The target is a nucleotidyltransferase domain-containing protein from Candidatus Kryptonia.

Target sequence: MRRIISSGSVKGFLIDREMVMEKLKDVSEMALNIFPEILEIRVFGSFAKGEETGLSDIDILILISSSDEKNPVERLKKYFYFFSENVDIAVDVIVVDLSEINNFKDIISSSVLITKRN

Starting minibinder: MKLEEFVDFALSKTPGYSDDAQIKVFRMAQRKYREVKASGEHDISDEELYQEMKPDIERVLAQ

Predicted starting complex, target first:
């Protein structure tokens, strides 16, 4: 008798990934309602490629229309705290406005869109 | 709230450094804070935690 020990770890990994991505989509849609300047939210890095290992951070890119805040750290903090409080896995956030988008073309082109503003 | 206070304390050491260096300090500070809180090490003060991070922060700022 062959037991398909479906690698419970592999299936468990896919279930955990699917749960994480579903949670990320829900939180990202909340972010659109709270932060009107957000245009798109994307995942990049190892999590976007399905190459995450262990407790890798989720790399999140937030595209915004504009910001009155000139200091990049101050722009980043509000989105970071929002995602950190609502997603159970560690996150890293980068914020890109429309004037900067060409500086991030490689990251954006390899990223996965989570949600966008209609 | 305590995370924000600790991060702001670490960032208070970064005036005059590049935007990239300040972002790196931000990321190190919040990661270290979360590691310590996840470990259950509840008695460490924010100053003690900063002193533990300080060599790594100085390394980033010296780049």
């Amino acid at each position: 008798m062959r037991r398909i020990i479906s690698s419970g770890s592999v299936k468990g990994f896919l279930i955990d990934r699917e749960m994480v991505m579903e949670k990320l989509k829900d939180v990202s849609e909340m972010a659109l309602n709270i932060f009107p300047e957000i245009l798109e939210i994307r995942v990049f890095g190892s999590f976007a490629k399905g190459e995450e290992t262990g407790l890798s951070d989720i790399d999140i890119l937030i595209l915004i229309s504009s910001s009155d805040e000139k200091n990049p750290v101050e722009r980043l903090k509000k989105y970071f705290y929002f995602f950190s409080e609502n997603v159970d896995i560690a996150v890293d956030v980068i914020v890109v406005d429309l004037s900067e988008i060409n500086n991030f073309k490689d990251i954006i082109s390899s990223s996965v869109l989570i949600t966008k503003r209609n | 709230m305590k995370l924000e206070e600790f991060v702001d304390f670490a960032l208070s050491k970064t005036p005059g450094y590049s935007d990239d260096a300040q972002i790196k300090v931000f990321r190190m500070a919040q990661r270290k804070y979360r590691e310590v809180k996840a470990s259950g090490e509840h008695d460490i003060s924010d100053e003690e935690l900063y002193q533990e991070m300080k060599p790594d922060i100085e390394r980033v700022l010296a780049q």

All structures and effects on binding here are a prediction model's presumably reasonable guesses, not measurements.

The first mutant carries R27K in binder helix 2, and predicted binding is essentially unchanged. R27 hydrogen-bonds to the backbone of target V93, whereas lysine lies against target D92 and forms a salt bridge with it. One polar contact seems to make up for the other, and the starting design remains the current lead.

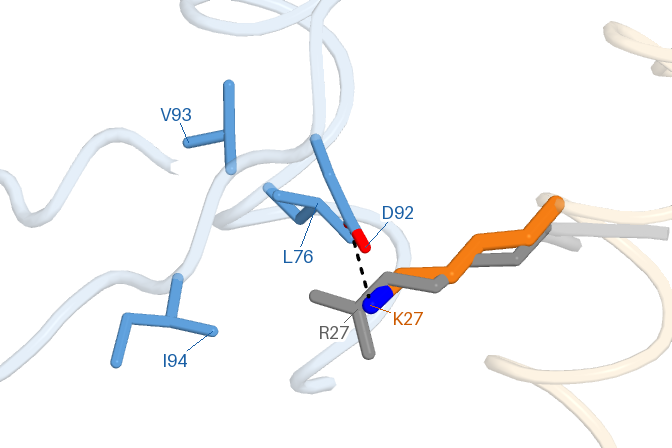
R27K, with the old side chain in gray, the new one in orange and target L76, D92, V93 and I94 in blue. Dashes in these pictures mark polar contacts in a single prediction; the text goes by what most predictions agree on, which may be fewer bonds.

R31K, one turn further along helix 2, leaves predicted affinity about level. Lysine keeps the salt bridges to target D57 and D92, and binder R34 gains a hydrogen bond to the backbone of target V91. Either positive side chain appears to suit this acidic patch, and R31 stays.

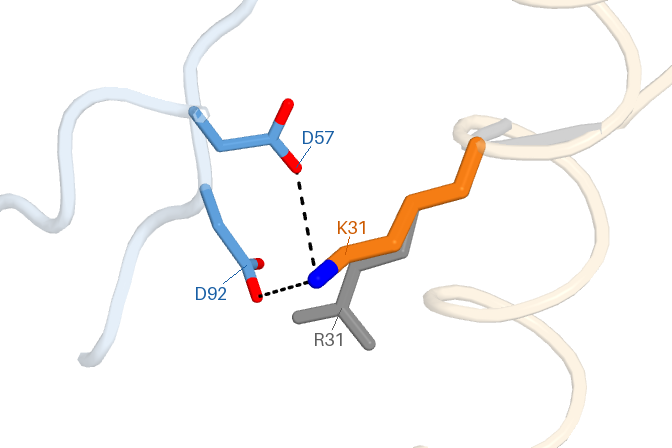
R31K beside target D57 and D92, with the old binder laid onto the new pose.

With R27A, predicted affinity is lower. Alanine cannot make arginine's hydrogen bond to target V93, and the model finds no reliable placement for the binder. Since lysine is tolerated, the position may need a polar side chain.

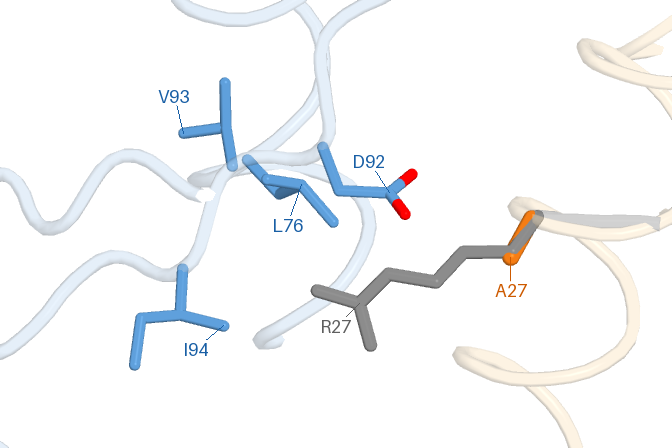
R27A laid onto the earlier pose, near target L76, D92, V93 and I94.

D8I, in binder helix 1, is disfavored by the calculation. The substitution removes a salt bridge to target K77, and the binding mode becomes uncertain. A hydrocarbon side chain is presumably a poor partner for that lysine's charge.

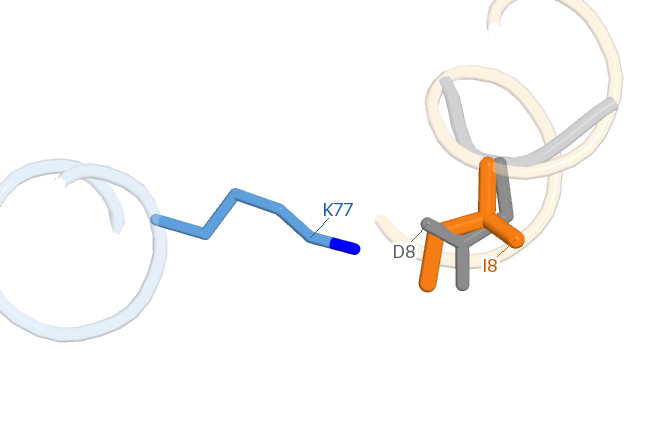
D8I and target K77, with the mutant laid onto the earlier pose.

Q22R and R27N together, both in helix 2, improve predicted binding. Binder residue 22 only grazes target N71 and V73 before and after, while N27 gives up the bond to target V93 and just brushes L76 and D92. These contacts do not explain the gain, and neither substitution can be credited alone. Both pass into the current lead.

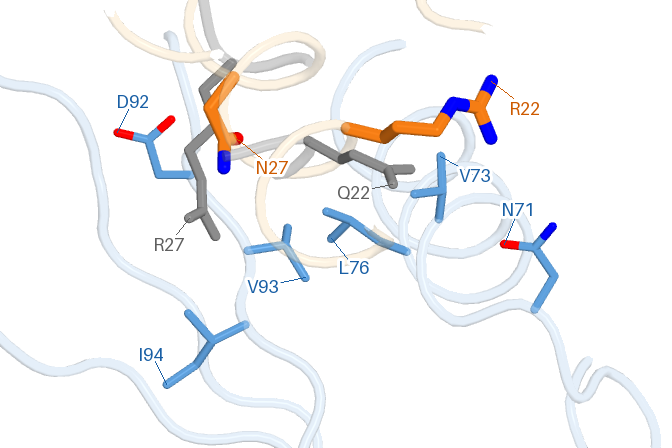
Q22R and R27N among target N71, V73, L76, D92, V93 and I94.

Pairing D19I with Q30W in helix 2 sharply decreases predicted affinity. In the current lead, D19 rests against target P72, and Q30 touches target F80 while hydrogen-bonding to D92. The mutant cannot be placed with confidence. Tryptophan may be too bulky for this partly polar site, but the isoleucine could also be responsible.

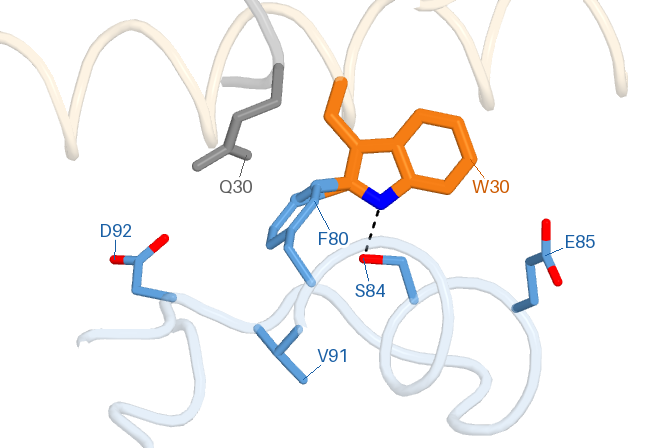
Q30W with target F80, S84, E85, V91 and D92.

The mutant with L11I in helix 1 and R34D in helix 2 is far inferior by the score. Binder L11 contacts target V73, and R34 pairs with target D57 and D92, lies against A90 and bonds to the V91 backbone. No dependable complex emerges for the mutant. Aspartate would probably be repelled by the two target acids, although its effect is not separated from that of L11I.

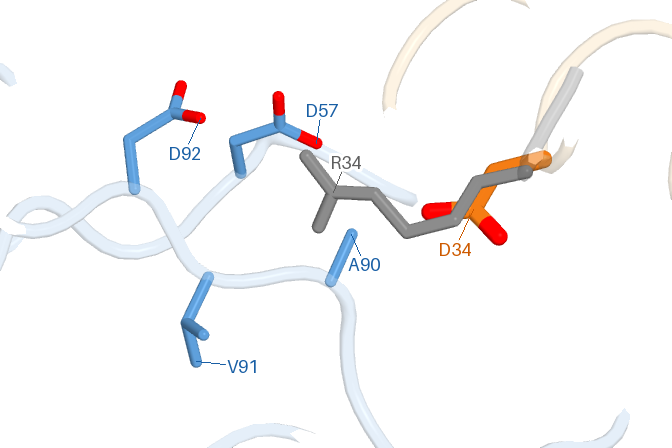
R34D laid onto the earlier pose, facing target D57, A90, V91 and D92.

Predicted binding is greatly reduced by D19N plus R31V in helix 2. Beforehand, D19 touches target P72 and R31 forms a salt bridge with target D92; afterwards, the binder's position is unclear. Losing a positive charge beside the acidic patch is a plausible cause, given that lysine serves at 31, but D19N may contribute.

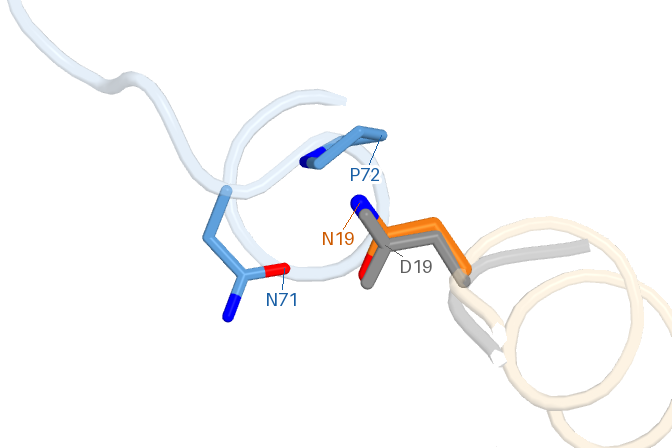
D19N near target N71 and P72, with the mutant laid onto the earlier pose.

E4F and D8W put two aromatic rings on helix 1, and predicted affinity is much lower. Binder E4 leans on target Y81, close to the like charge of E85, and D8 pairs with target K77. The mutant has no trustworthy pose. Any relief of repulsion at position 4 is apparently outweighed by the added bulk or, as with D8I, the lost salt bridge.

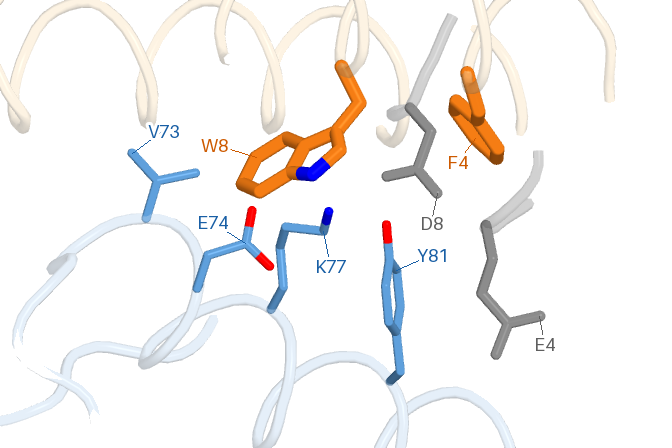
E4F and D8W laid onto the earlier pose, with target V73, E74, K77 and Y81.

Combining I23F and F26M in helix 2 leaves predicted binding about the same. F23 adds target P72 to isoleucine's contacts with V73 and L76, and M26 meets target L76, K77 and F80 as phenylalanine does. The binder shifts, so that its L3 moves from target F80 to S84 and its D8 gains a hydrogen bond to target Y81. Binder Q30 reaches target A90 but loses its bond to D92, and binder L11 leaves target V73. Gains and losses seem to cancel, and the pair is not kept.

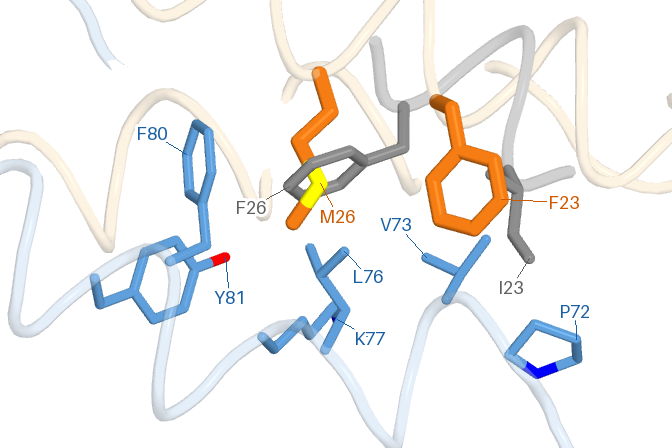
I23F and F26M against target P72, V73, L76, K77, F80 and Y81.

The calculation strongly disfavors I23Y with Q30M, also in helix 2. In the current lead, I23 sits against the nonpolar target residues V73 and L76, and Q30 hydrogen-bonds to target D92. The new contacts are too uncertain to read. Tyrosine may bring a hydroxyl into a greasy site, and methionine lacks glutamine's hydrogen-bonding amide, so either could do harm.

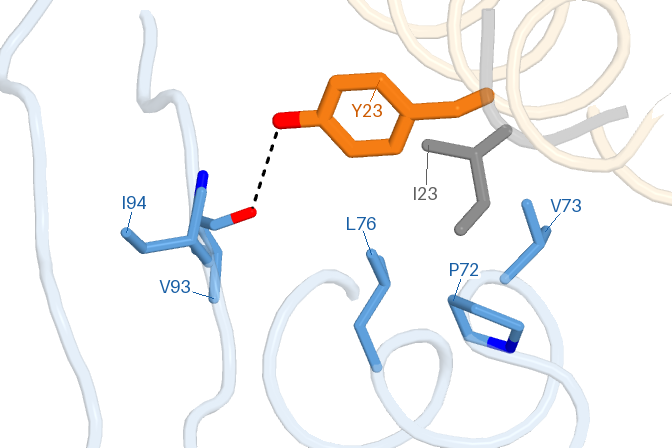
I23Y with target P72, V73, L76, V93 and I94.

With R34K alone, predicted affinity increases. Lysine retains the salt bridges to target D57 and D92, the contact with A90 and the bond to the V91 backbone. On the other helix, binder D8 gains a hydrogen bond to target Y81. The local contacts do not account for the result, though the smaller cation may let the binder settle a little differently. K34 joins the current lead.

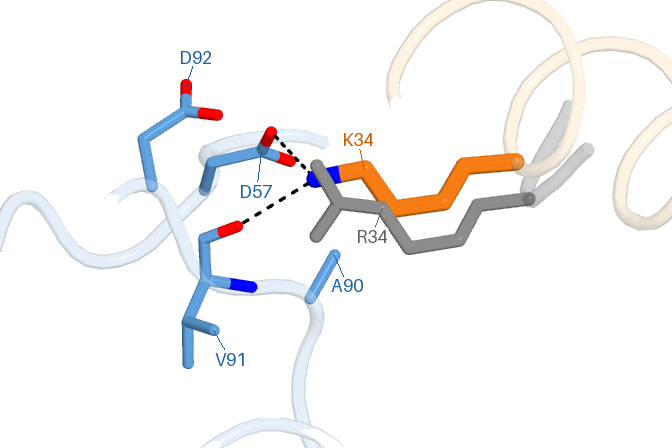
R34K beside target D57, A90, V91 and D92.

N27L together with R31N, in helix 2, makes predicted affinity far lower. N27 has only a glancing contact with target L76, while R31 forms a salt bridge with target D92, and the model cannot settle where the mutant sits. As in the R31V mutant, the charge at 31 is gone, though the loss of a polar group at 27 may matter too.

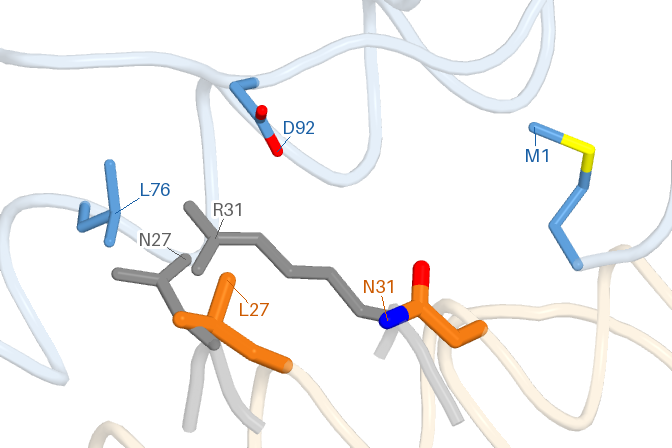
N27L and R31N with target M1, L76 and D92.

F26M, now without I23F and in a binder carrying K34, greatly improves predicted binding. Methionine covers the same target residues as phenylalanine, L76, K77 and F80, but the pose shifts. Binder L3 moves from target F80 to S84 and E85, and binder V7 comes onto F80. The contact of binder L11 with target K77 is lost, as is the bond from binder Q30 to target D92.

A flexible chain in place of a rigid ring may let both helices fit better around this hydrophobic surface. The earlier neutral result suggests that the benefit depends on context, whether position 23, position 34 or both. M26 is carried forward.

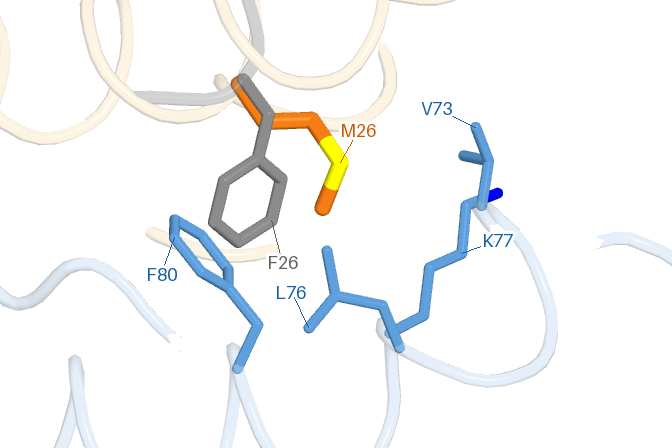
F26M with target V73, L76, K77 and F80, the old binder laid onto the new pose.

The mutant combining D8E in helix 1 and D19S in helix 2 is superior by the score. E8 preserves the salt bridge to target K77 and both the hydrogen bond and the packing with Y81. S19 touches target P72, where aspartate by now touches V73 as well. Glutamate's longer reach or serine's small size could help, but their effects are not separated. Both enter the current lead.

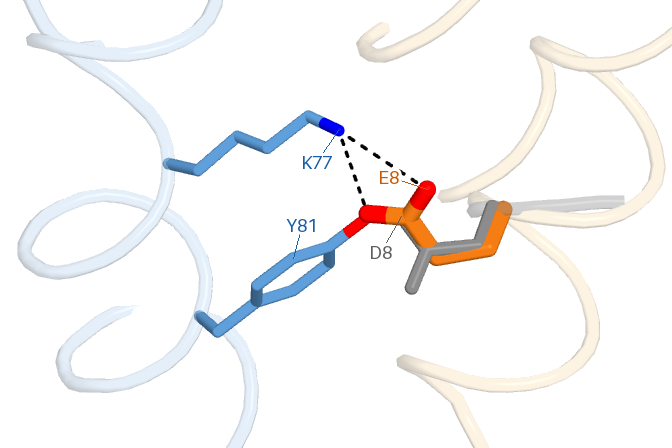
D8E beside target K77 and Y81.

Predicted affinity decreases with S19M. Methionine extends the contact from target P72 to V73, but binder N27 loses a hydrogen bond that it makes to target D92 in the current lead. The extra nonpolar contact may come at the cost of a poorer fit further along the helix, and S19 stays.

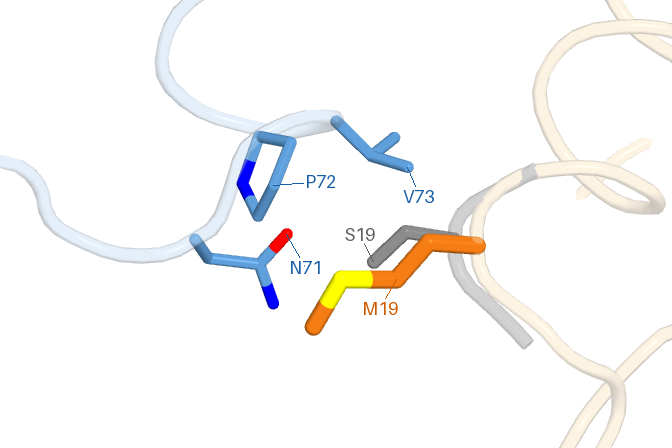
S19M with target N71, P72 and V73.

S19L reduces predicted binding. Leucine also reaches both target P72 and V73, and no lost contact explains the drop. Taken with methionine, it suggests that a larger hydrophobic side chain is a poor match here even when it touches more of the target.

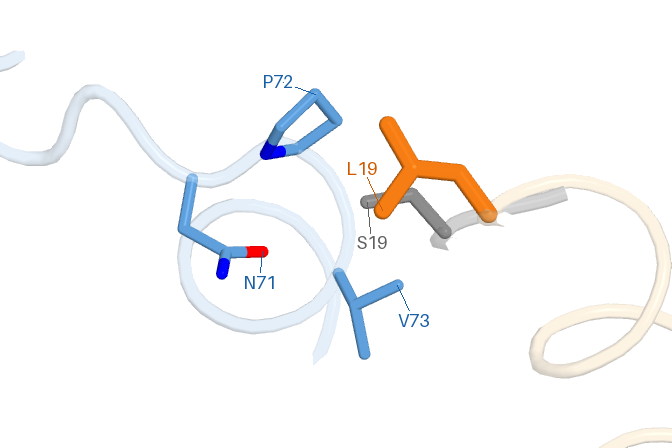
S19L with target N71, P72 and V73.

The best design overall carries D8E, D19S, Q22R, F26M, R27N and R34K. Its predicted binding is far better than that of the starting design, and its interface is modelled with confidence.

Final sequence: MKLEEFVEFALSKTPGYSSDARIKVMNMAQRKYKEVKASGEHDISDEELYQEMKPDIERVLAQ

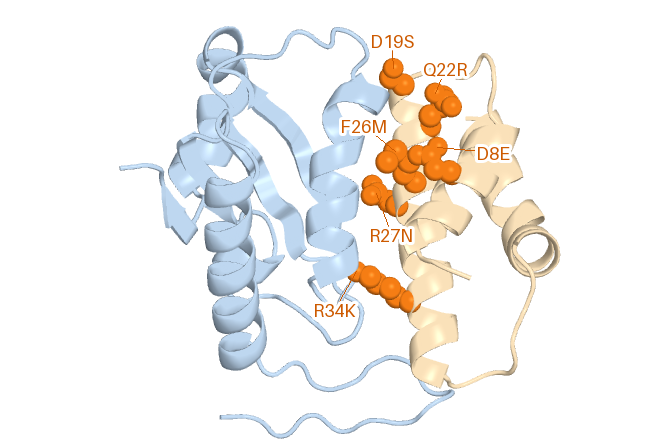
The whole final complex, with the target in pale blue, the binder in pale orange and side chains that differ from the start as orange spheres.

Against this target, the predictions favor a hydrophobic center flanked by matched charges. Binder V7, I23 and M26 cover target L76, F80 and Y81, with flexible methionine preferred at 26 when I23 and K34 are present. On helix 1, L3 lies against target S84 and E85, E4 rests on target Y81, and position 8 is best kept acidic to engage target K77 and Y81.

On helix 2, the predictions favor polar side chains at 27 and 30 and positive ones at 31 and 34, though much of that evidence comes from paired substitutions. In the final complex, N27 hydrogen-bonds to target D92, and Q30 bonds to the backbone of target V91 while touching F80, S84 and A90. R31 pairs with target D57 and bonds to the L55 backbone. Lysine is preferred at 34, where it ends up bonding to the backbone of target S84, V87 and I89 in place of its earlier salt bridges. A small serine suits position 19, next to target P72.

The changes to avoid, by these calculations, are hydrophobic replacements at 8, 19 and 27 and, less certainly, removing the amide at 30 or the positive charge at 31 or 34.